Minibinder mutants against RuvC

The target was the bacterial crossover junction endodeoxyribonuclease RuvC.

Target sequence: MRTIGVDPGSRAAGYGVVEKQGSQLVHIDCGVIVPPKDAVLPARLLFIENALEEVVRRYRPEQAAVEDVFYSRNWRSALKLGQARGAVLAALAREGLEIVEYAPARVKLAVVGFGRAEKEQVQQMVRVLLGLPEIPEENAADALALAICRLHDSDDRLRELLK

Starting minibinder sequence: MSELDRQHDAFEDALYDFGDWLVDNPRATLREMLRARRRFLRRIRRPFAGNPEEGARVVALAAEKADFMIRNALRLQQ

Modelled complex:
């Protein structure tokens, strides 16, 4: 099972591609999509969509994970994040991926083992779980965490067991 | 809210509470963690007293998650 995680942060979108091979997590790739700093919003969103679609076509993940957003009370920042997030969701959906959204606490639980984990603990555990020589760039590490969260997700298994 | 949703939420609540115990006890020994794991699994199993086969399957999933959480807690203690 191969999953892409996408973190549509306020200035750049991170992506991470992870594959589960049996019980082992395998790092495939990660990176950061940085739109031109002087591009107007529509051009920035299109840049993100095009770059993300290229990553999806290159690595052919089967499913996608994106962070659920409502952790800013600043309406302007929330709006910009929502616009970037919308572009990400549209690009992933255009490529036919099943998309699951995760609250920050759920990602922390899935990666570290508790919902109150610090951001640095998440990033360090991403490195450990994927066997990386160093912690990736923050946006890429957060995107990898989302991919791991989806691969560890047993929600469908649990709901099936409860039927 | 459906019964399935309530059961799902109860499982997740128990899982989060076990995680909180690990955070609140950062110097816990493996033996203490395994004791907390037993309490967690009893909490998961309790609603299934009348359906032990279903309970066993749900507990197996919970145990898988608890073992991952304990391994990571030990890694963070290094």
């Amino acid at each position: 099972m191969r999953t892409i995680g996408v973190d549509p942060g306020s200035r750049a979108a991170g992506y991470g591609v992870v594959e589960k091979q049996g019980s082992q997590l395998v790092h495939i790739d990660c990176g950061v999509i940085v739109p031109p700093k002087d591009a107007v919003l529509p051009a920035r969103l299109l840049f993100i969509e095009n770059a993300l679609e290229e990553v999806v076509r290159r690595y052919r993940p089967e499913q996608a994970a994106v962070e659920d957003v409502f952790y800013s009370r600043n309406w302007r920042s929330a709006l910009k994040l929502g616009q970037a997030r919308g572009a990400v969701l549209a690009a992933l959906a255009r490529e036919g991926l099943e998309i699951v959204e995760y609250a920050p606490a759920r990602v922390k639980l899935a990666v570290v083992g508790f919902g109150r984990a610090e951001k640095e603990q998440v990033q360090q555990m991403v490195r450990v779980l994927l066997g990386l020589p160093e912690i990736p760039e923050e946006n890429a590490a957060d995107a990898l965490a989302l991919a791991i969260c989806r691969l560890h997700d047993s929600d469908d298994r649990l709901r099936e067991l409860l039927k | 809210m459906s019964e399935l949703d309530r059961q799902h939420d109860a499982f997740e609540d128990a899982l989060y509470d076990f995680g909180d115990w690990l955070v609140d006890n950062p110097r816990a020994t493996l033996r203490e963690m395994l004791r907390a794991r037993r309490r967690f699994l009893r909490r998961i199993r309790r609603p299934f007293a009348g359906n032990p086969e279903e309970g066993a399957r749900v507990v197996a999933l919970a145990a898988e998650k608890a073992d991952f959480m304990i391994r990571n807690a030990l890694r963070l203690q290094q």

All structures were predicted, and every verdict on binding was computed from their interfaces rather than measured.

The first mutant carried H8D. In the starting design, His8 on binder helix 1 hydrogen-bonded to target Asp155 and lay against Leu158 and Arg159. Predicted binding was far weaker, and the start remained the incumbent. No reliable complex emerged, but a carboxylate beside target Asp155 would probably replace a hydrogen bond with repulsion.

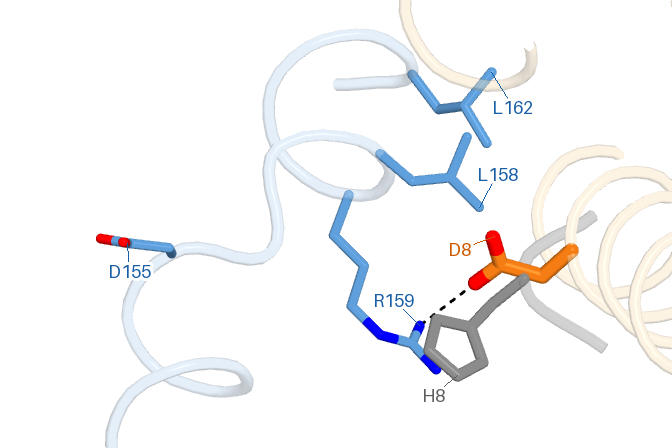
H8D is shown with the old side chain in gray, the new one in orange, and target Asp155, Leu158, Arg159 and Leu162 in blue. Here and below, any dashes link polar atoms that lie close in one sampled model; the text follows the consensus of the predictions, so the two can differ.

R57W changed an arginine on binder helix 3 that rested against target Leu161. Predicted affinity fell sharply. The mutant could not be placed with confidence, perhaps because a rigid indole did not fit where a flexible chain had lain.

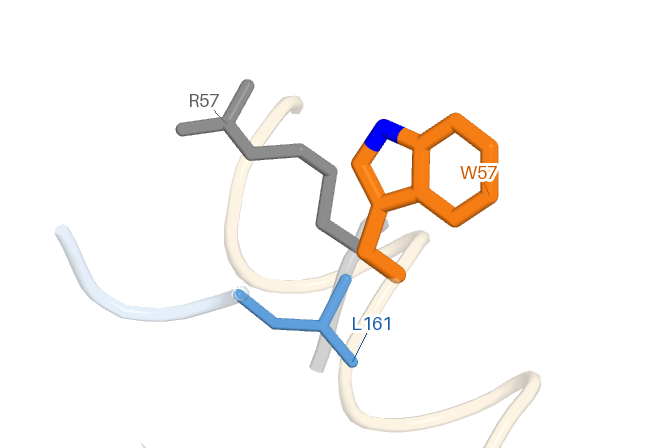
R57W is shown beside target Leu161.

On helix 1, Q7F replaced a glutamine that touched target Leu162. The result was much weaker predicted binding. Although phenylalanine is ordinarily a reasonable partner for leucine, the binding mode became uncertain, leaving no contacts to explain the loss.

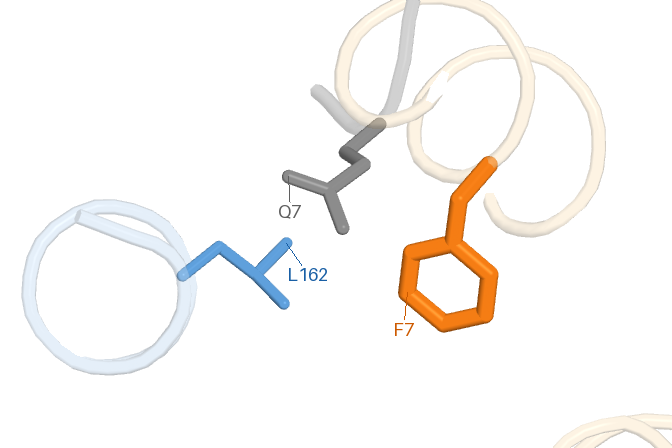
Q7F appears with target Leu162.

R57V substituted valine for the binder arginine lying against target Leu161. Predicted affinity was lower than the incumbent's. Val57 still reached that leucine, so contact alone was apparently insufficient. Taken with the tryptophan mutant, this suggested that the position benefited from arginine's flexible length or its charge.

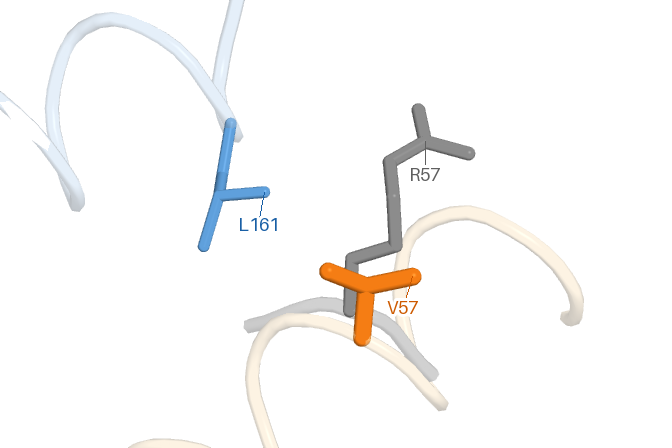
R57V is drawn next to target Leu161.

Near the end of helix 3, R75F replaced an arginine that leaned on target Met125 and Val128. Predicted binding was stronger, and this mutant became the incumbent. Phe75 kept both partners, while binder Leu22 and Ala73 came into contact with target Phe114. An aromatic ring probably suited the nonpolar patch better than a charged side chain, which is costly to shield from water.

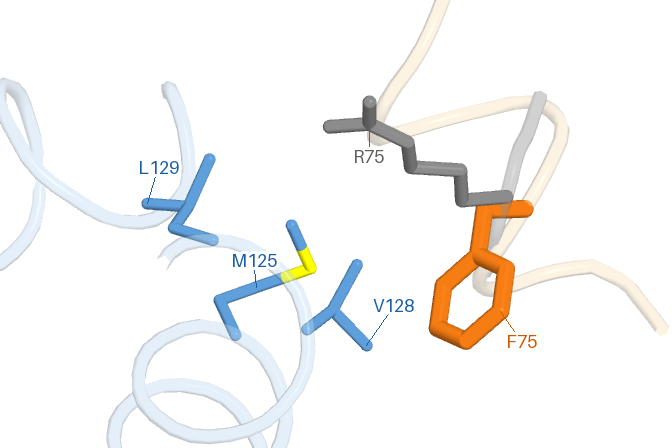
R75F is shown with target Met125, Val128 and Leu129.

N72V was made on the R75F background, where binder Asn72 hydrogen-bonded to the backbone of target Val112 and touched both that residue and Met125. Predicted affinity dropped. Val72 preserved the packing but lacked the hydrogen bond, and binder Leu22 and Ala73 lost touch with target Phe114. The amide had likely been satisfying a backbone group that valine could only cover.

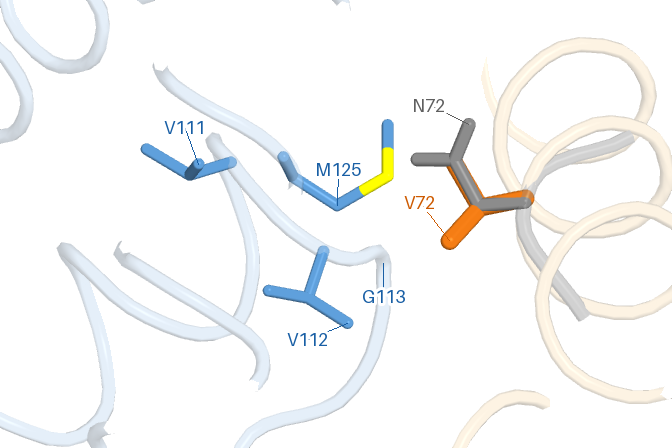
N72V appears among target Val111, Val112, Gly113 and Met125.

M69Y altered a helix 3 methionine that lay over Gly113 in a target loop. This mutant had far weaker predicted binding and no dependable bound structure. Glycine lets a partner approach the backbone closely, so there may have been too little room for a tyrosine ring.

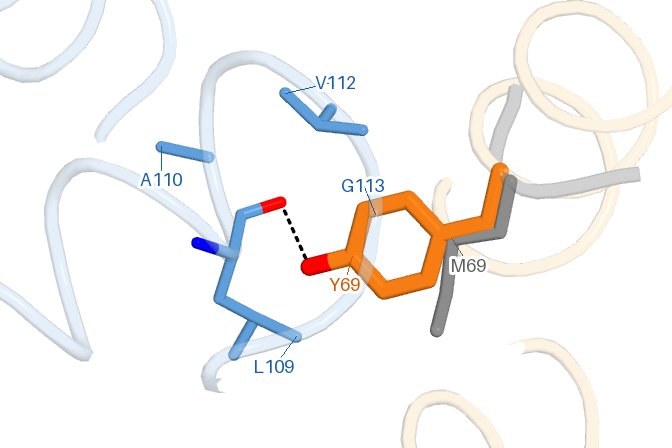
M69Y is drawn with target Leu109, Ala110, Val112 and Gly113.

H8Q returned to the binder histidine that contacted target Asp155, Leu158 and Arg159. Predicted affinity was essentially unchanged, and His8 was retained. Gln8 hydrogen-bonded to the target's Asp155 backbone and to Arg159, and still touched Leu158. Binder Glu54, Val58 and Leu61 also gained contacts with target Leu162, Leu158 and Arg157, respectively, without net benefit. Position 8 seemed to accept a neutral hydrogen-bonding group where it had not accepted an acid.

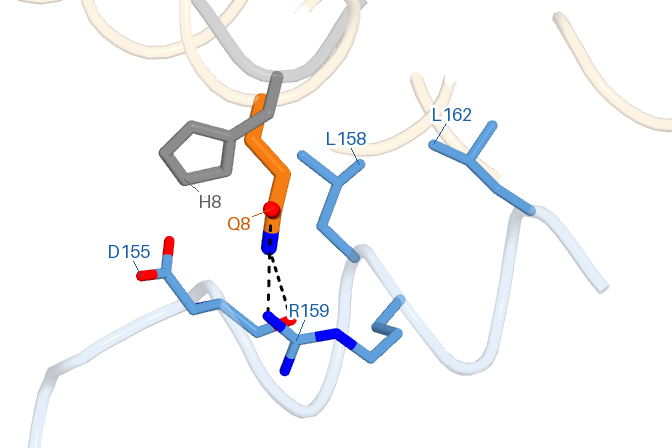
H8Q is shown with target Asp155, Leu158, Arg159 and Leu162.

M69L put leucine in place of the binder methionine over target Gly113. Predicted affinity was much lower, and the complex could not be modelled reliably. Leucine is about the size of methionine but branched, so it may have been less able to bend away from the target loop.

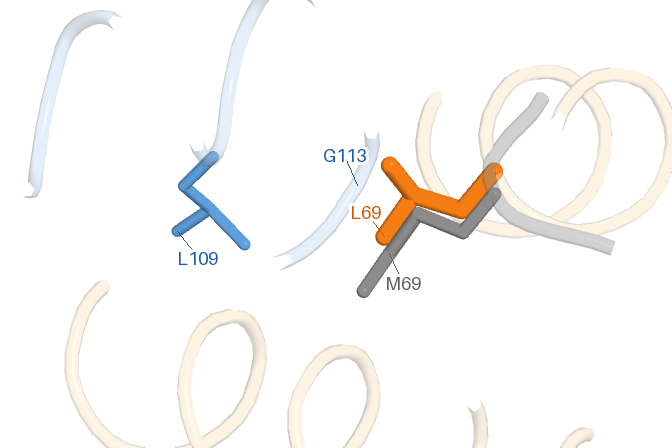
M69L appears beside target Leu109 and Gly113.

N72L exchanged the binder asparagine that bonded to the target's Val112 backbone and touched Met125. Predicted binding weakened greatly, with no trustworthy placement of the binder. Like valine, leucine has no side-chain group for that hydrogen bond, and its extra bulk may explain the larger loss.

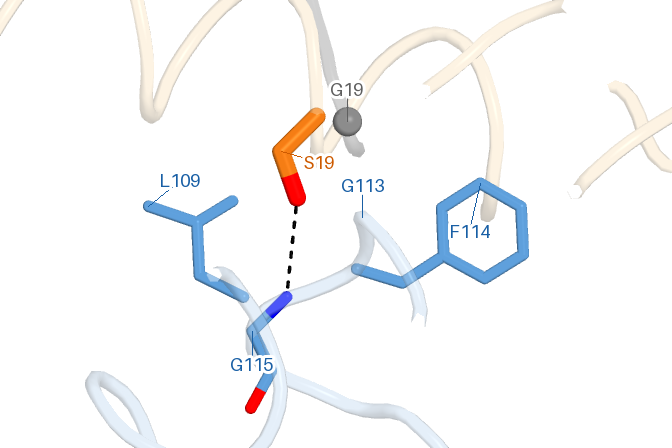
N72L is drawn among target Val111, Val112, Gly113 and Met125.

G19S added a side chain on helix 1, where glycine had only grazed target Gly113 and Phe114. Predicted affinity came out far below the incumbent's. Ser19 formed a hydrogen bond to the backbone of target Gly115, and binder Phe68 gained contact with target Ala110. However, binder Tyr16 lost its packing against target Ala105 and Gly115, and binder Lys65 lost its bond to the target's His152 backbone. Even a small side chain here probably shifted the fit enough to outweigh the new bond.

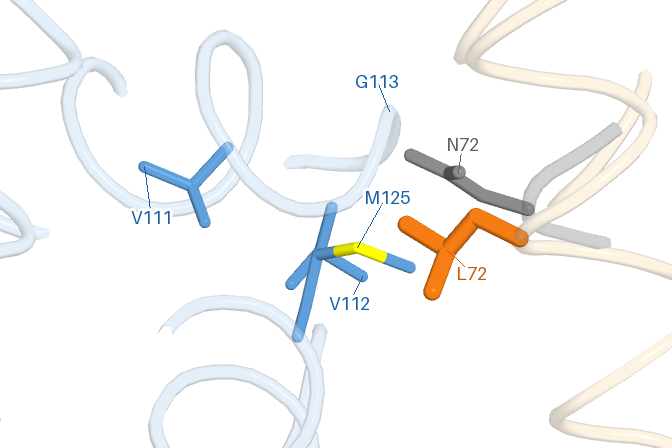
G19S is shown with target Leu109, Gly113, Phe114 and Gly115.

K65E reversed the charge of a helix 3 lysine that hydrogen-bonded to target Ser154 and the backbone of His152. Predicted binding was much weaker, and the bound arrangement was uncertain. Glutamate is shorter than lysine and, when charged, cannot donate hydrogen bonds, which plausibly accounted for the loss.

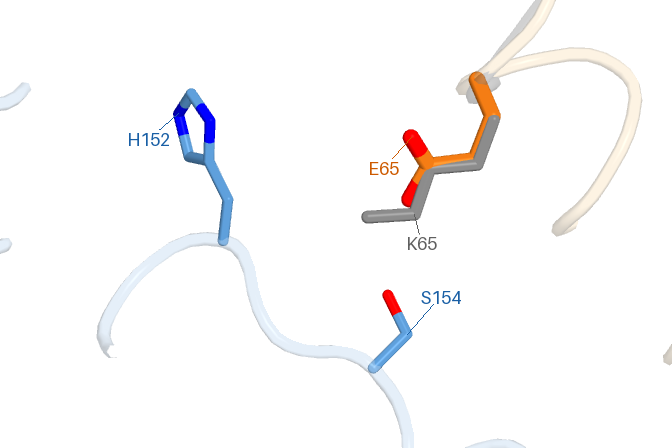
K65E is overlaid on the earlier design's pose, with target His152 and Ser154.

E54K reversed a charge earlier in helix 3, where glutamate made only glancing contact with target Leu161, Leu162 and Lys163. Predicted affinity was far higher, making E54K/R75F the incumbent. Lys54 lay against target Leu162 and hydrogen-bonded to its backbone, while binder Leu4 lost contact with that residue. Lysine probably supplied a donor for an available carbonyl, something glutamate could not offer.

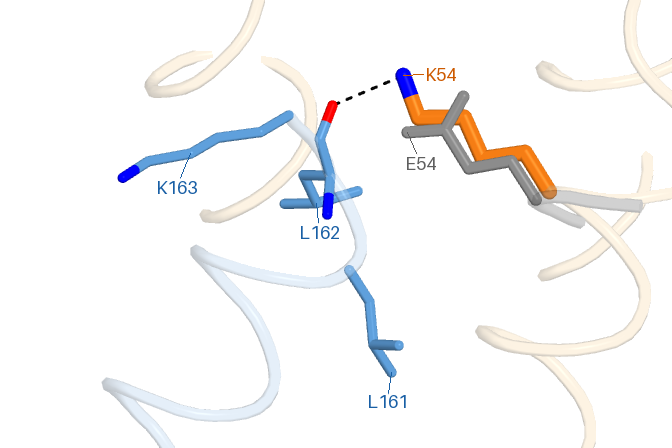
E54K appears with target Leu161, Leu162 and Lys163.

L15Y enlarged a helix 1 leucine that sat against target Leu109. Predicted binding stayed about level with the incumbent's, and the mutation was not carried forward. Tyr15 kept the same partner, and binder Glu12 gained a salt bridge to target Arg106. The site apparently had room for a ring but drew no clear benefit from it.

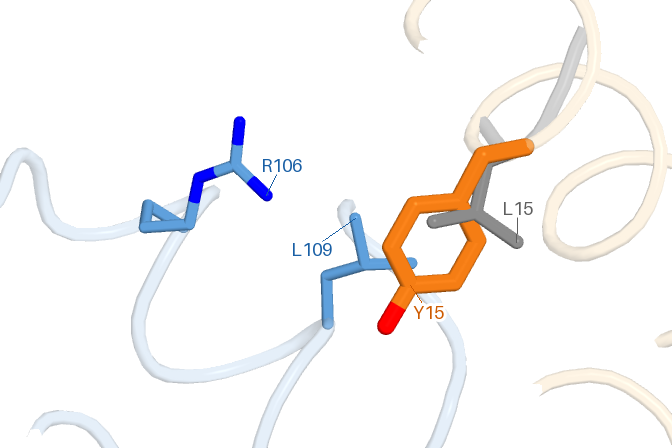
L15Y is drawn beside target Arg106 and Leu109.

M69A shortened the binder methionine facing target Gly113. Predicted affinity rose, and the mutation was kept. Ala69 still touched the glycine, binder Phe68 gained packing against target Val112 and Gly113, and binder Asp20 settled against target Arg116. Binder Asn72, meanwhile, gave up a hydrogen bond to the target's Val111 backbone. A methyl group likely let the target loop nestle closer, consistent with the large losses for tyrosine and leucine.

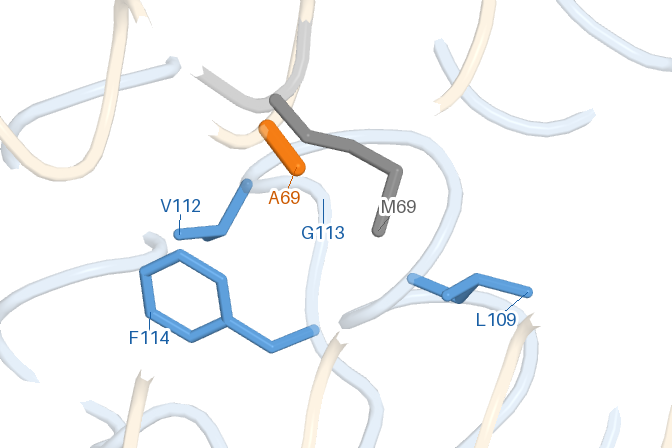
M69A is shown with target Leu109, Val112, Gly113 and Phe114.

The best design overall was E54K/M69A/R75F, with a confidently modelled interface and far stronger predicted binding than the start.

Final sequence: MSELDRQHDAFEDALYDFGDWLVDNPRATLREMLRARRRFLRRIRRPFAGNPEKGARVVALAAEKADFAIRNALFLQQ

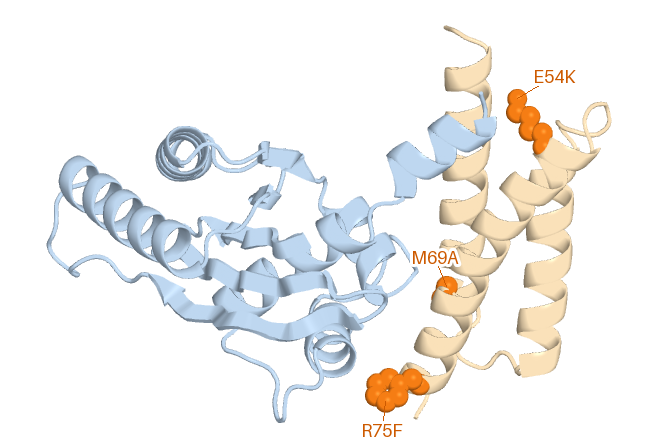
The whole final complex is shown with the target in pale blue, the binder in pale orange, and the side chains that differ from the start as orange spheres.

Against the target loop from Gly113 to Arg116, the predictions favored small binder residues, glycine at 19 and alanine at 69. Nearby, they favored phenylalanine at 75 over target Met125 and Val128, and asparagine at 72 to bond with the target's Val112 backbone. Along the target stretch from His152 to Leu162, they preferred side chains able to donate hydrogen bonds: lysine at binder positions 54 and 65, arginine at 57, and histidine or glutamine at 8. Leucine and tyrosine served about equally at 15.

The modelled interface also rested on packing by binder Tyr16, Leu61, Phe68 and Leu76, and on salt bridges from binder Asp20 and Asp24 to target Arg116, Glu64 to target Arg157, and Asp5 to target Arg159, although none of these positions was varied. The predictions argued against acids at binder positions 8 and 65, serine at 19, branched or aromatic bulk at 69, aliphatic replacements at 72, phenylalanine at 7, and tryptophan or valine at 57.